User: How can a nanobody cover a patch where greasy leucine, isoleucine and phenylalanine side chains lie among polar groups that need water or a hydrogen-bond partner? That is the problem at this site on a DUF2922 domain-containing protein.

Target: MATTTKTLKLTFLNGEKKKNSITLGDALDNLTEEQVRQAMNTIASANVFEKDGVAYYETPQSASYVERTVSDIFNDGANSELASADKQD

Starting nanobody: QWQLVESGGGLVQAGGSLRLSCTASGFTVSDYLVGWYRQTAGNEREWVAFIVPFNLTHYADSVKGRFTISRDNAKNTVYLQMNSLKPEDTAVYYCAAYNAATRESSWGQGTPVTVSS

Folding the sequences together gives this model.
């Protein structure tokens, strides 16, 4: 059974001009450029995320949707005595 | 003026769940970054999760997969659903919002959470 996840990756430059990214699960899959820029500007302007005096998310740089699909070749954890009980928890 | 009031803290056994609430007045929570933070005695306040416009959420690695931040716009309230709690989650939990126009943060008074083993 294949499992696909879709995440939104937001990439910033930190206060030392190095890239830092946030990966957001459960993001809406139809956000516009304007909406994403607004969200990133909100994060950057908050300036409450820092380590050792260096802001984590200072300058918005890029954003992309990232899809990851896992297709099992086998999964021995699917034995009948436990398989259905564990699927969604 | 911006006000935030946390509630929902308490004592819970390890593996249990709690839901924290942060009710805001003076601003609309859906327009700003709202976050949950926690602090243990003698330590710096640690960021836990935030939510920004358009329901974009982000979590600290230590809580990812166990905690969920959400927002109810009709009640002007942000929630933190805490599942699979561990003793190391014991802390005072604070809700905070950042006003980009004034560059000021507003904090609640905190709600204590104790997770017993």
């Amino acid at each position: 059974m294949a499992t696909t996840t879709k995440t939104l990756k937001l990439t910033f430059l930190n206060g030392e001009k190095k890239k830092n990214s946030i990966t957001l699960g459960d993001a809406l899959d139809n956000l516009t450029e304007e909406q994403v820029r607004q969200a990133m500007n909100t994060i950057a302007s908050a300036n409450v995320f820092e380590k050792d005096g260096v802001a984590y998310y200072e300058t918005p740089q890029s954003a992309s949707y990232v899809e990851r699909t896992v297709s099992d070749i086998f999964n021995d954890g699917a034995n009948s005595e436990l398989a259905s009980a564990d699927k969604q928890d | 003026q911006w006000q935030l009031v946390e509630s929902g803290g308490g004592l819970v056994q390890a593996g249990g769940s709690l839901r924290l609430s942060c009710t805001a007045s003076g601003f609309t929570v859906s327009d700003y970054l709202v976050g949950w933070y926690r602090q243990t005695a003698g330590n710096e306040r640690e960021w836990v999760a935030f939510i920004v416009p358009f329901n974009l959420t982000h979590y600290a690695d230590s809580v990812k997969g166990r905690f969920t931040i959400s927002r109810d716009n009709a009640k002007n309230t942000v929630y933190l659903q805490m599942n699979s709690l561990k003793p190391e989650d014991t802390a005072v939990y604070y809700c905070a919002a950042y006003n980009a126009a004034t560059r000021e943060s507003s904090w609640g008074q905190g709600t204590p959470v104790t997770v017993s083993s």

Advisor: Burying nonpolar surface generally helps, provided the shapes fit and polar groups stay satisfied. All structures and changes in binding here are computed, with no measurement to confirm them. Numbering runs sequentially along each chain, without an antibody scheme. Each candidate is built on the best design so far, the template, and compared with it.

User: In the binder's CDR2 loop, Phe54 touches the target's Leu31, Gln35 and Gln38; Leu56 touches its Leu8, Leu24, Ala27 and Leu31; and His58 its Ile22 and Leu24. What comes of changing phenylalanine 54 to tyrosine, leucine 56 to isoleucine and histidine 58 to tyrosine?

Advisor: The modelled interaction gets weaker, so the template stays. This candidate has no reliable position on the target, which leaves no contacts to show which mutation is responsible.

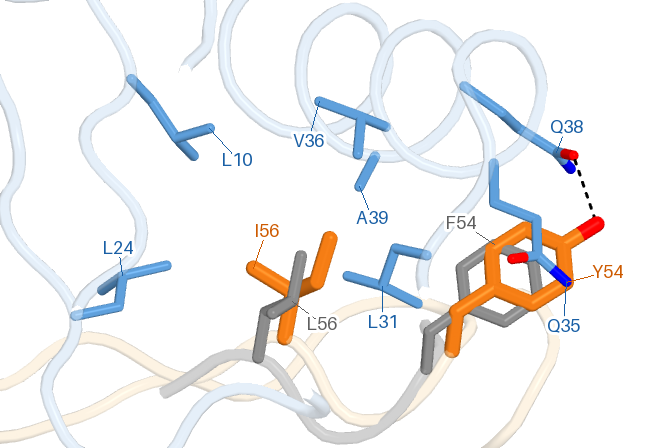
Leucine 56 to isoleucine and phenylalanine 54 to tyrosine, with old side chains gray, new ones orange and target residues, including Leu24, Leu31 and Gln35, blue. Each close-up shows one of several predicted models, with close polar atoms joined by dashes; the discussion ignores those that don't recur across predictions.

User: Binder Val52 rests on target Ile43. What if valine 52 to tyrosine accompanies phenylalanine 54 to tyrosine and histidine 58 to tyrosine?

Advisor: That gives a stronger modelled interaction, and all three tyrosines enter the template. Tyr52 lies on Ala39 and Thr42 of the target helix, Tyr54 on target Leu31 and Gln35, and Tyr58 on target Ile22 and Leu24. Elsewhere, binder Tyr98 adds a hydrogen bond to target Ser45, and binder Leu33 trades target Ile43 and Phe49 for Thr42. A ring at 52 plausibly covers more helix than valine, though no mutation is isolated here.

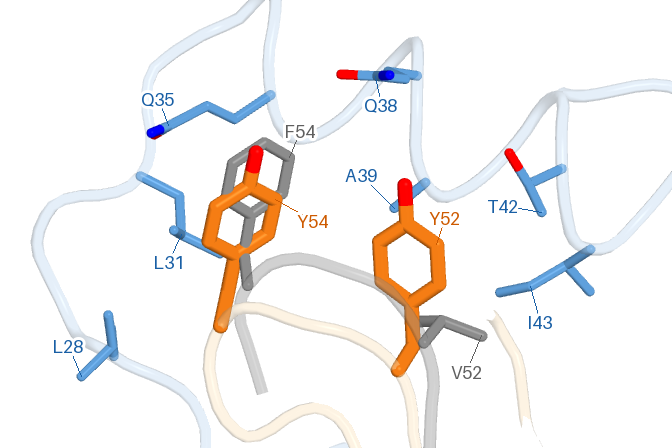
Phenylalanine 54 to tyrosine and valine 52 to tyrosine, beside target Leu31, Gln35, Ala39 and Thr42.

User: The binder now has Leu33 on target Thr42, Phe50 on target Ile43 and Phe49, and Leu56 on target Leu24 and Ala27. How about leucine 33 to aspartate, phenylalanine 50 to arginine and leucine 56 to tyrosine?

Advisor: The modelled interaction becomes far weaker, and the candidate is dropped. No dependable complex emerges. Putting two charges against largely nonpolar surface is a likely cost, and tyrosine may be too bulky at 56.

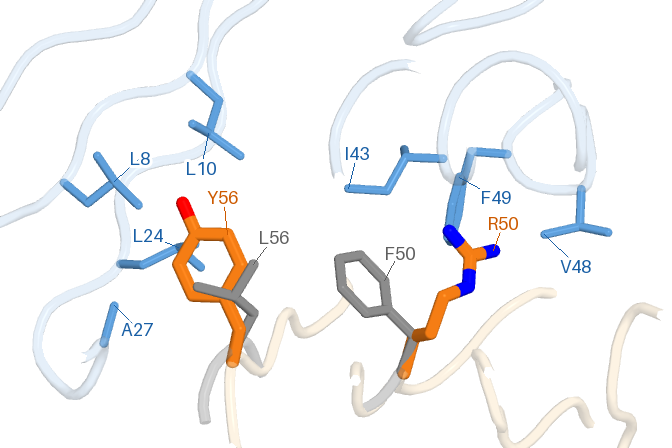
Leucine 56 to tyrosine and phenylalanine 50 to arginine, overlaid on the template's pose near target Leu24, Ile43 and Phe49.

User: And leucine 56 to valine alone, at that contact with target Leu24 and Ala27?

Advisor: A much weaker modelled interaction results, so Leu56 stays. The binding geometry is uncertain, but valine is one carbon shorter and may fail to reach those residues.

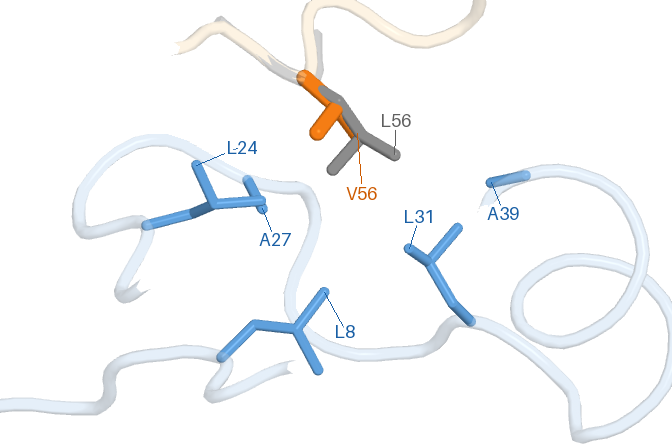
Leucine 56 to valine, overlaid on the template's pose near target Leu24 and Ala27.

User: What does tyrosine 52 to isoleucine do, where the ring covers target Ala39 and Thr42?

Advisor: It greatly weakens the modelled interaction and leaves no trustworthy pose. This single mutation supports keeping Tyr52: being hydrophobic is apparently insufficient, and the ring, its hydroxyl or both probably matter.

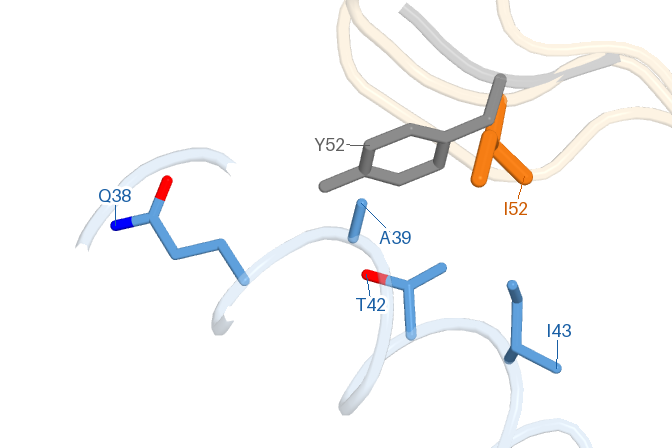
Tyrosine 52 to isoleucine, beside target Gln38, Ala39, Thr42 and Ile43.

User: Asn99, in the binder's CDR3, has no lasting contact with the target. What about asparagine 99 to aspartate?

Advisor: The modelled interaction is far weaker, and Asn99 is retained. The candidate cannot be placed with confidence, and contacts do not explain the loss. Perhaps the new charge disturbs the loop carrying neighbouring Tyr98.

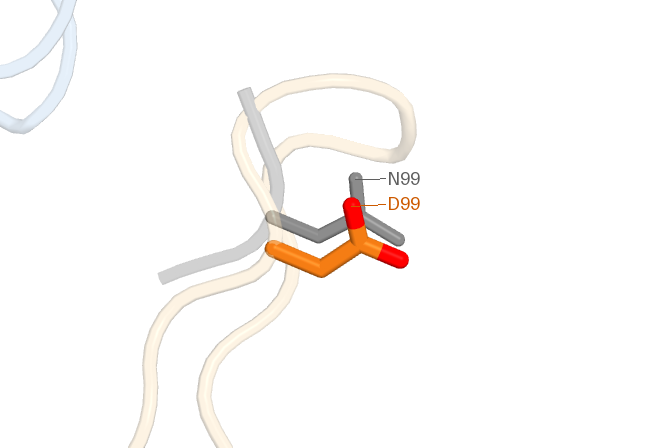
Asparagine 99 to aspartate, with no target residue close enough to draw.

User: Take phenylalanine 50 to leucine, tyrosine 52 to threonine and leucine 56 to aspartate. Between them, the old residues cover target Ile43, Phe49, Ala39, Thr42, Leu24 and Ala27.

Advisor: Together they make the modelled interaction much weaker, and none is kept. Without a settled structure the reason is an inference: two rings are lost, and a carboxylate would face the target's nonpolar Leu24.

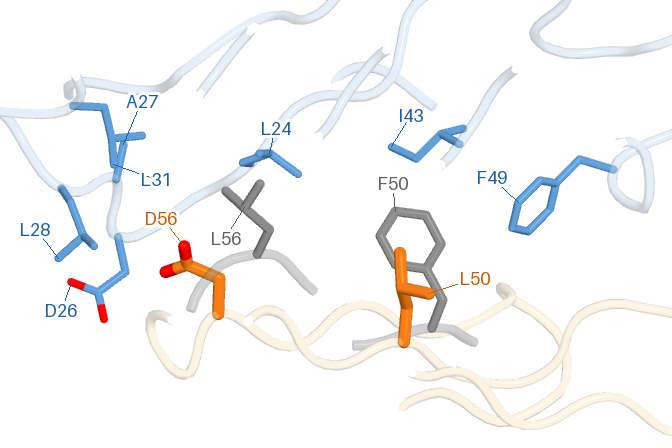
Leucine 56 to aspartate and phenylalanine 50 to leucine, near target Leu24, Ala27, Ile43 and Phe49.

User: What about valine 29 to leucine in CDR1, tyrosine 52 to leucine, and alanine 101 to valine in CDR3? Only Tyr52 steadily touches the target, on its helix.

Advisor: The modelled interaction weakens, leaving the template as it is. No clear pose is predicted. Losing the ring at 52 is a reasonable suspect, given the isoleucine result, but the other mutations may contribute.

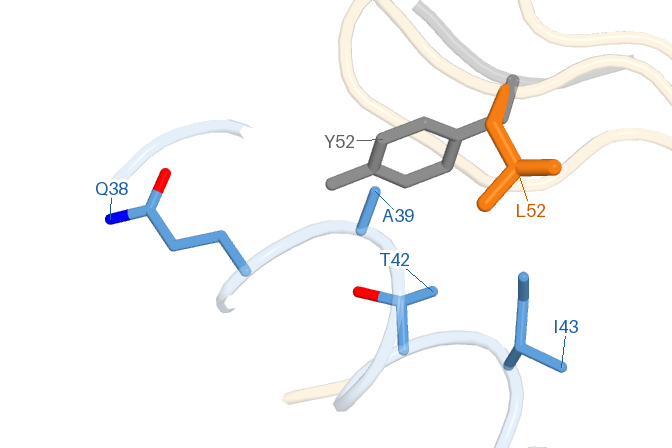
Tyrosine 52 to leucine, beside target Ala39 and Thr42.

User: Binder Tyr52, Tyr54 and Tyr58 span the target from its helix to strand residues Ile22 and Leu24. What follows from tyrosine 52 to threonine, tyrosine 54 to histidine and tyrosine 58 to isoleucine?

Advisor: The modelled interaction gets far weaker, so the tyrosines remain. Where this candidate sits is unclear, but three smaller side chains would probably cover less of the site.

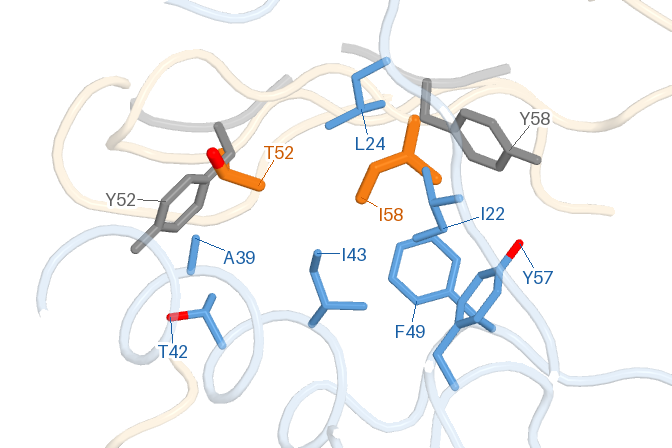
Tyrosine 58 to isoleucine and tyrosine 52 to threonine, near target Ile22, Leu24, Ala39 and Thr42.

User: Binder Pro53 now lacks a steady contact, Leu56 meets target Leu24 and Ala27, and Ala100 grazes target Thr42 and Ser45. How do proline 53 to alanine, leucine 56 to isoleucine and alanine 100 to threonine fare?

Advisor: The modelled interaction strengthens, and this candidate becomes the template. Ala53 has no steady partner, Ile56 touches target Leu24, and Thr100 only brushes target Thr42. Meanwhile, binder Tyr52 gains hydrogen bonds to target Gln38 and Thr42, Leu33 regains target Ile43, and Tyr98 loses a contact with target Thr42.

Removing proline may let the adjacent tyrosine settle better, although the credit cannot be divided. Isoleucine 56 also appears in an earlier losing combination, so it may simply be tolerated here.

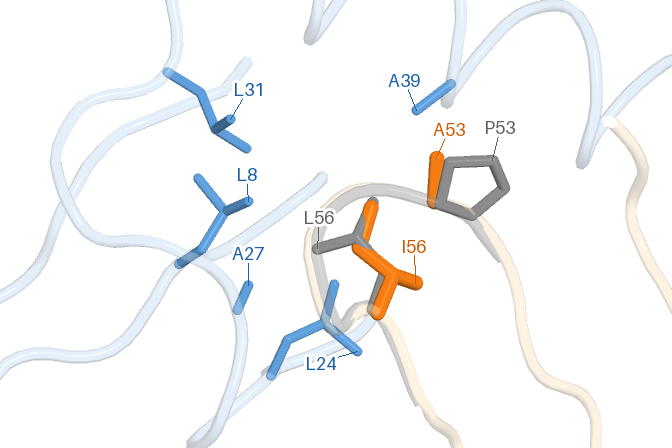
Leucine 56 to isoleucine and proline 53 to alanine, near target Leu24, Ala27 and Ala39.

User: Besides those bonds from Tyr52, binder Asn55 touches target Ala27 and Leu28, while Tyr98 lies on target Ser45 and Ala46 and hydrogen-bonds to that serine. What of tyrosine 52 to leucine, asparagine 55 to leucine and tyrosine 98 to glutamine?

Advisor: This candidate's modelled interaction is much weaker, and it is set aside. It has no convincing pose; removing two rings that both pack and hydrogen-bond along the helix is a likely cause.

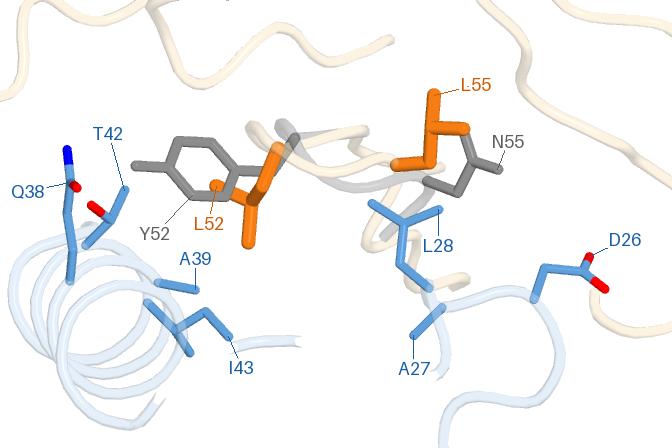
Tyrosine 52 to leucine and asparagine 55 to leucine, near target Ala27, Leu28, Gln38 and Thr42.

User: Binder Tyr54 nestles against target Leu28, Leu31 and Gln35, with a hydrogen bond to Gln38 and a backbone-to-backbone one to Leu28. Binder Asn55 sits on the same loop, and Tyr58 covers target Ile22, Leu24 and Phe49. What happens with tyrosine 54 to glycine, asparagine 55 to glycine and tyrosine 58 to aspartate?

Advisor: The modelled interaction weakens sharply, so the template holds. The binder shifts, with Gly54 just skimming target Leu28 and Gly55 target Leu24. Asp58 touches target Ile22 and Tyr57 and hydrogen-bonds to the latter, while binder Tyr52 loses its bond to target Gln38. The new contacts apparently cannot replace the lost packing, and two glycines may loosen CDR2.

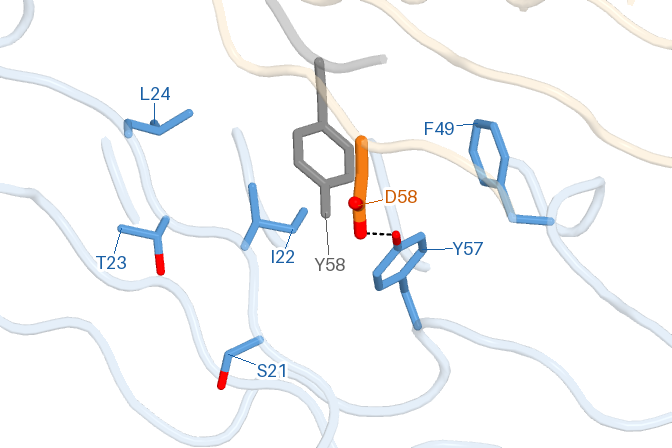
Tyrosine 58 to aspartate, beside target Ile22, Leu24, Phe49 and Tyr57.

User: And tyrosine 54 to leucine alone, among target Leu28, Leu31, Gln35 and Gln38?

Advisor: The result is a far weaker modelled interaction, with no well-defined complex, and Tyr54 stays. Leucine offers neither a flat ring nor a hydroxyl, which probably suit this mixture of leucines and glutamines.

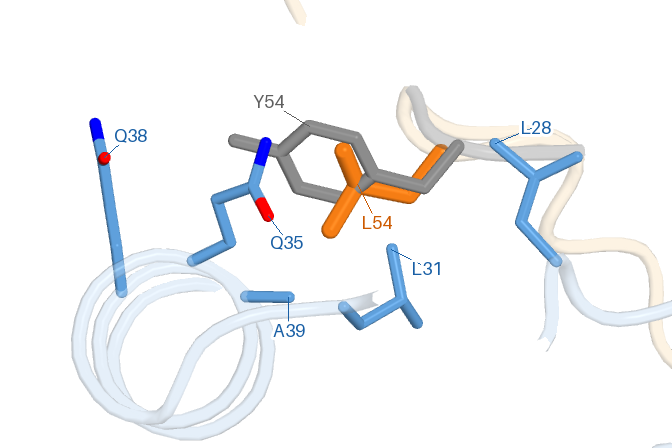
Tyrosine 54 to leucine, beside target Leu28, Leu31, Gln35 and Gln38.

User: Ser105 in the binder's CDR3 makes no steady contact. What does serine 105 to tryptophan do?

Advisor: It makes the modelled interaction stronger, and Trp105 joins the template. The tryptophan lies against target Ala46 and Val48 and hydrogen-bonds to the Ala46 backbone, although binder Tyr58 loses touch with target Phe49. The gain belongs to this one mutation, probably because the large indole reaches surface that serine cannot and brings an NH donor with it.

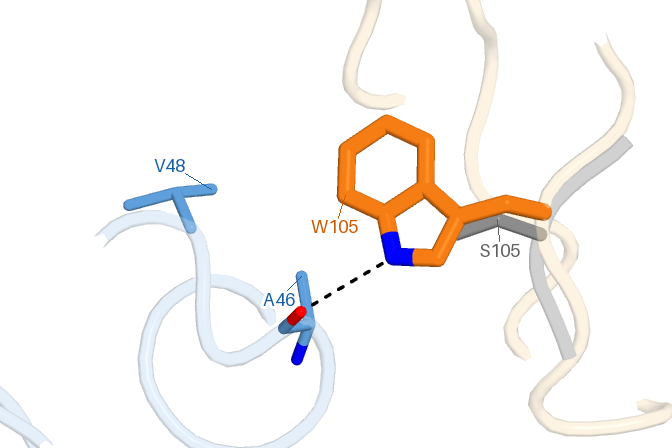
Serine 105 to tryptophan, beside target Ala46 and Val48.

User: Its neighbour Glu104 has no regular partner on the target. How about glutamate 104 to arginine?

Advisor: The modelled interaction is essentially unchanged, so Glu104 remains. Arg104 finds no partner either, though binder Asn55 picks up target Leu28. Charge at this position seems to matter little.

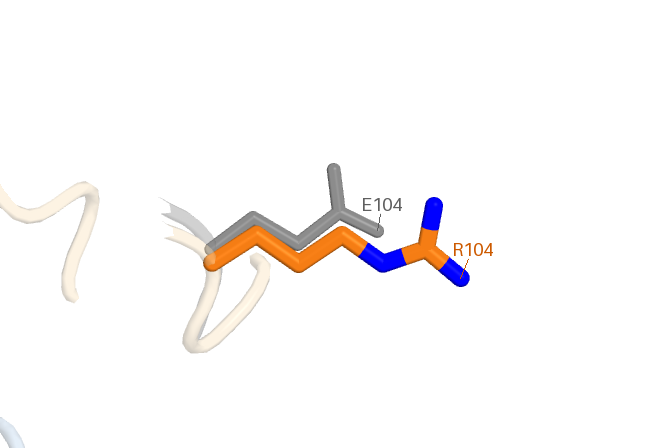
Glutamate 104 to arginine, with no target residue near enough to show.

User: Binder Phe50 now touches target Ile43 and Val48, Ile56 touches target Leu24, and Tyr59 has no steady contact. What about phenylalanine 50 to tyrosine, isoleucine 56 to threonine and tyrosine 59 to leucine?

Advisor: They leave the modelled interaction much weaker and are discarded. The pose is unresolved, but two mutations bring hydroxyls to nonpolar contacts, where shedding water may go uncompensated.

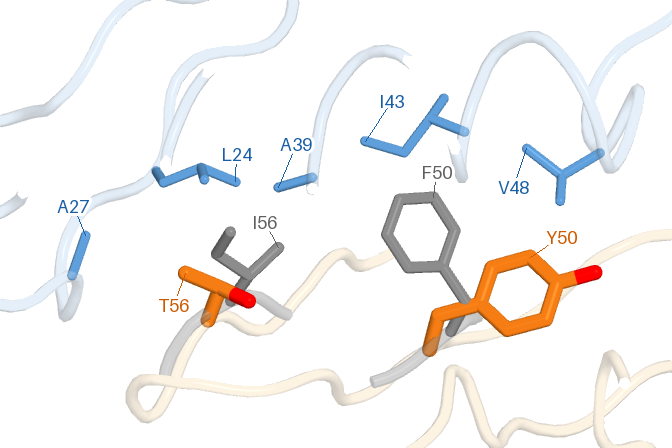
Phenylalanine 50 to tyrosine and isoleucine 56 to threonine, near target Leu24, Ile43 and Val48.

User: Binder Asn55 meets target Ala27, Ile56 meets target Leu24, and Trp105 meets target Ala46 and Val48. What comes of asparagine 55 to glycine, isoleucine 56 to leucine and tryptophan 105 to serine?

Advisor: The modelled interaction gets far weaker, and the template stands. Gly55 only grazes target Asp26 and Ala27, Leu56 touches target Leu24 and Ala27, and Ser105 has no steady contact. Binder Phe50 gains target Phe49, but Leu33 loses target Thr42, Ile43 and Val48. Losing the tryptophan probably explains part of the drop, and glycine's flexibility may add to it.

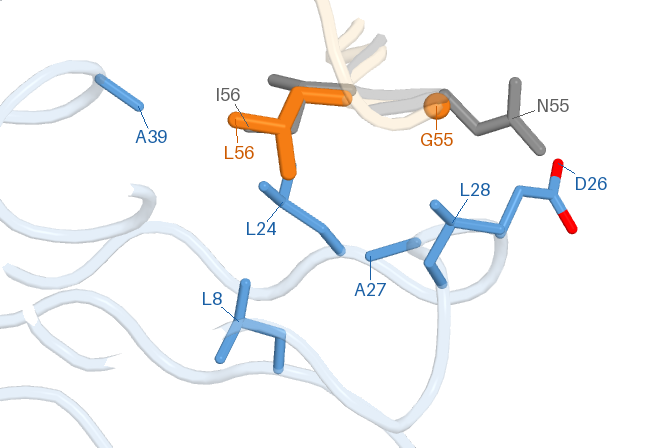
Isoleucine 56 to leucine and asparagine 55 to glycine, near target Leu24, Asp26 and Ala27.

User: Which design is best overall?

Advisor: It is the template carrying Trp105: QWQLVESGGGLVQAGGSLRLSCTASGFTVSDYLVGWYRQTAGNEREWVAFIYAYNITYYADSVKGRFTISRDNAKNTVYLQMNSLKPEDTAVYYCAAYNTATREWSWGQGTPVTVSS

It combines valine 52 to tyrosine, proline 53 to alanine, phenylalanine 54 to tyrosine, leucine 56 to isoleucine, histidine 58 to tyrosine, alanine 100 to threonine and serine 105 to tryptophan. Its modelled interaction is far stronger than the starting nanobody's, with moderate confidence in the predicted interface.

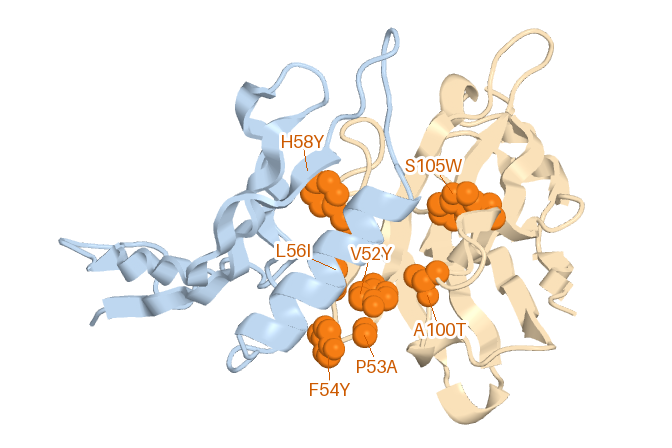
The whole final complex, with the target pale blue, the binder pale orange and side chains that differ from the start as orange spheres.

User: What does this target want from a binder?

Advisor: The predictions favor nonpolar contacts bordered by aromatic residues that can also hydrogen-bond. Binder Leu33, Phe50 and framework Trp47 together cover target Ile43, Val48 and Phe49, while Ile56 and Tyr58 cover the target strand around Leu24. Along the helix, binder Tyr52 and Tyr54 bond to target Gln38, Tyr52 also to Thr42, Tyr98 to Ser45, and Trp105 to the Ala46 backbone.

Single mutations give the clearest support for tyrosine at 52 and 54, tryptophan at 105, and more than valine's bulk at 56, where leucine or isoleucine fits. They also favor asparagine over aspartate at 99, despite its lack of contacts. Less directly, the combined mutations argue against charges or hydroxyls at 50 and 56, aspartate at 33 or 58, and glycines at 54 and 55.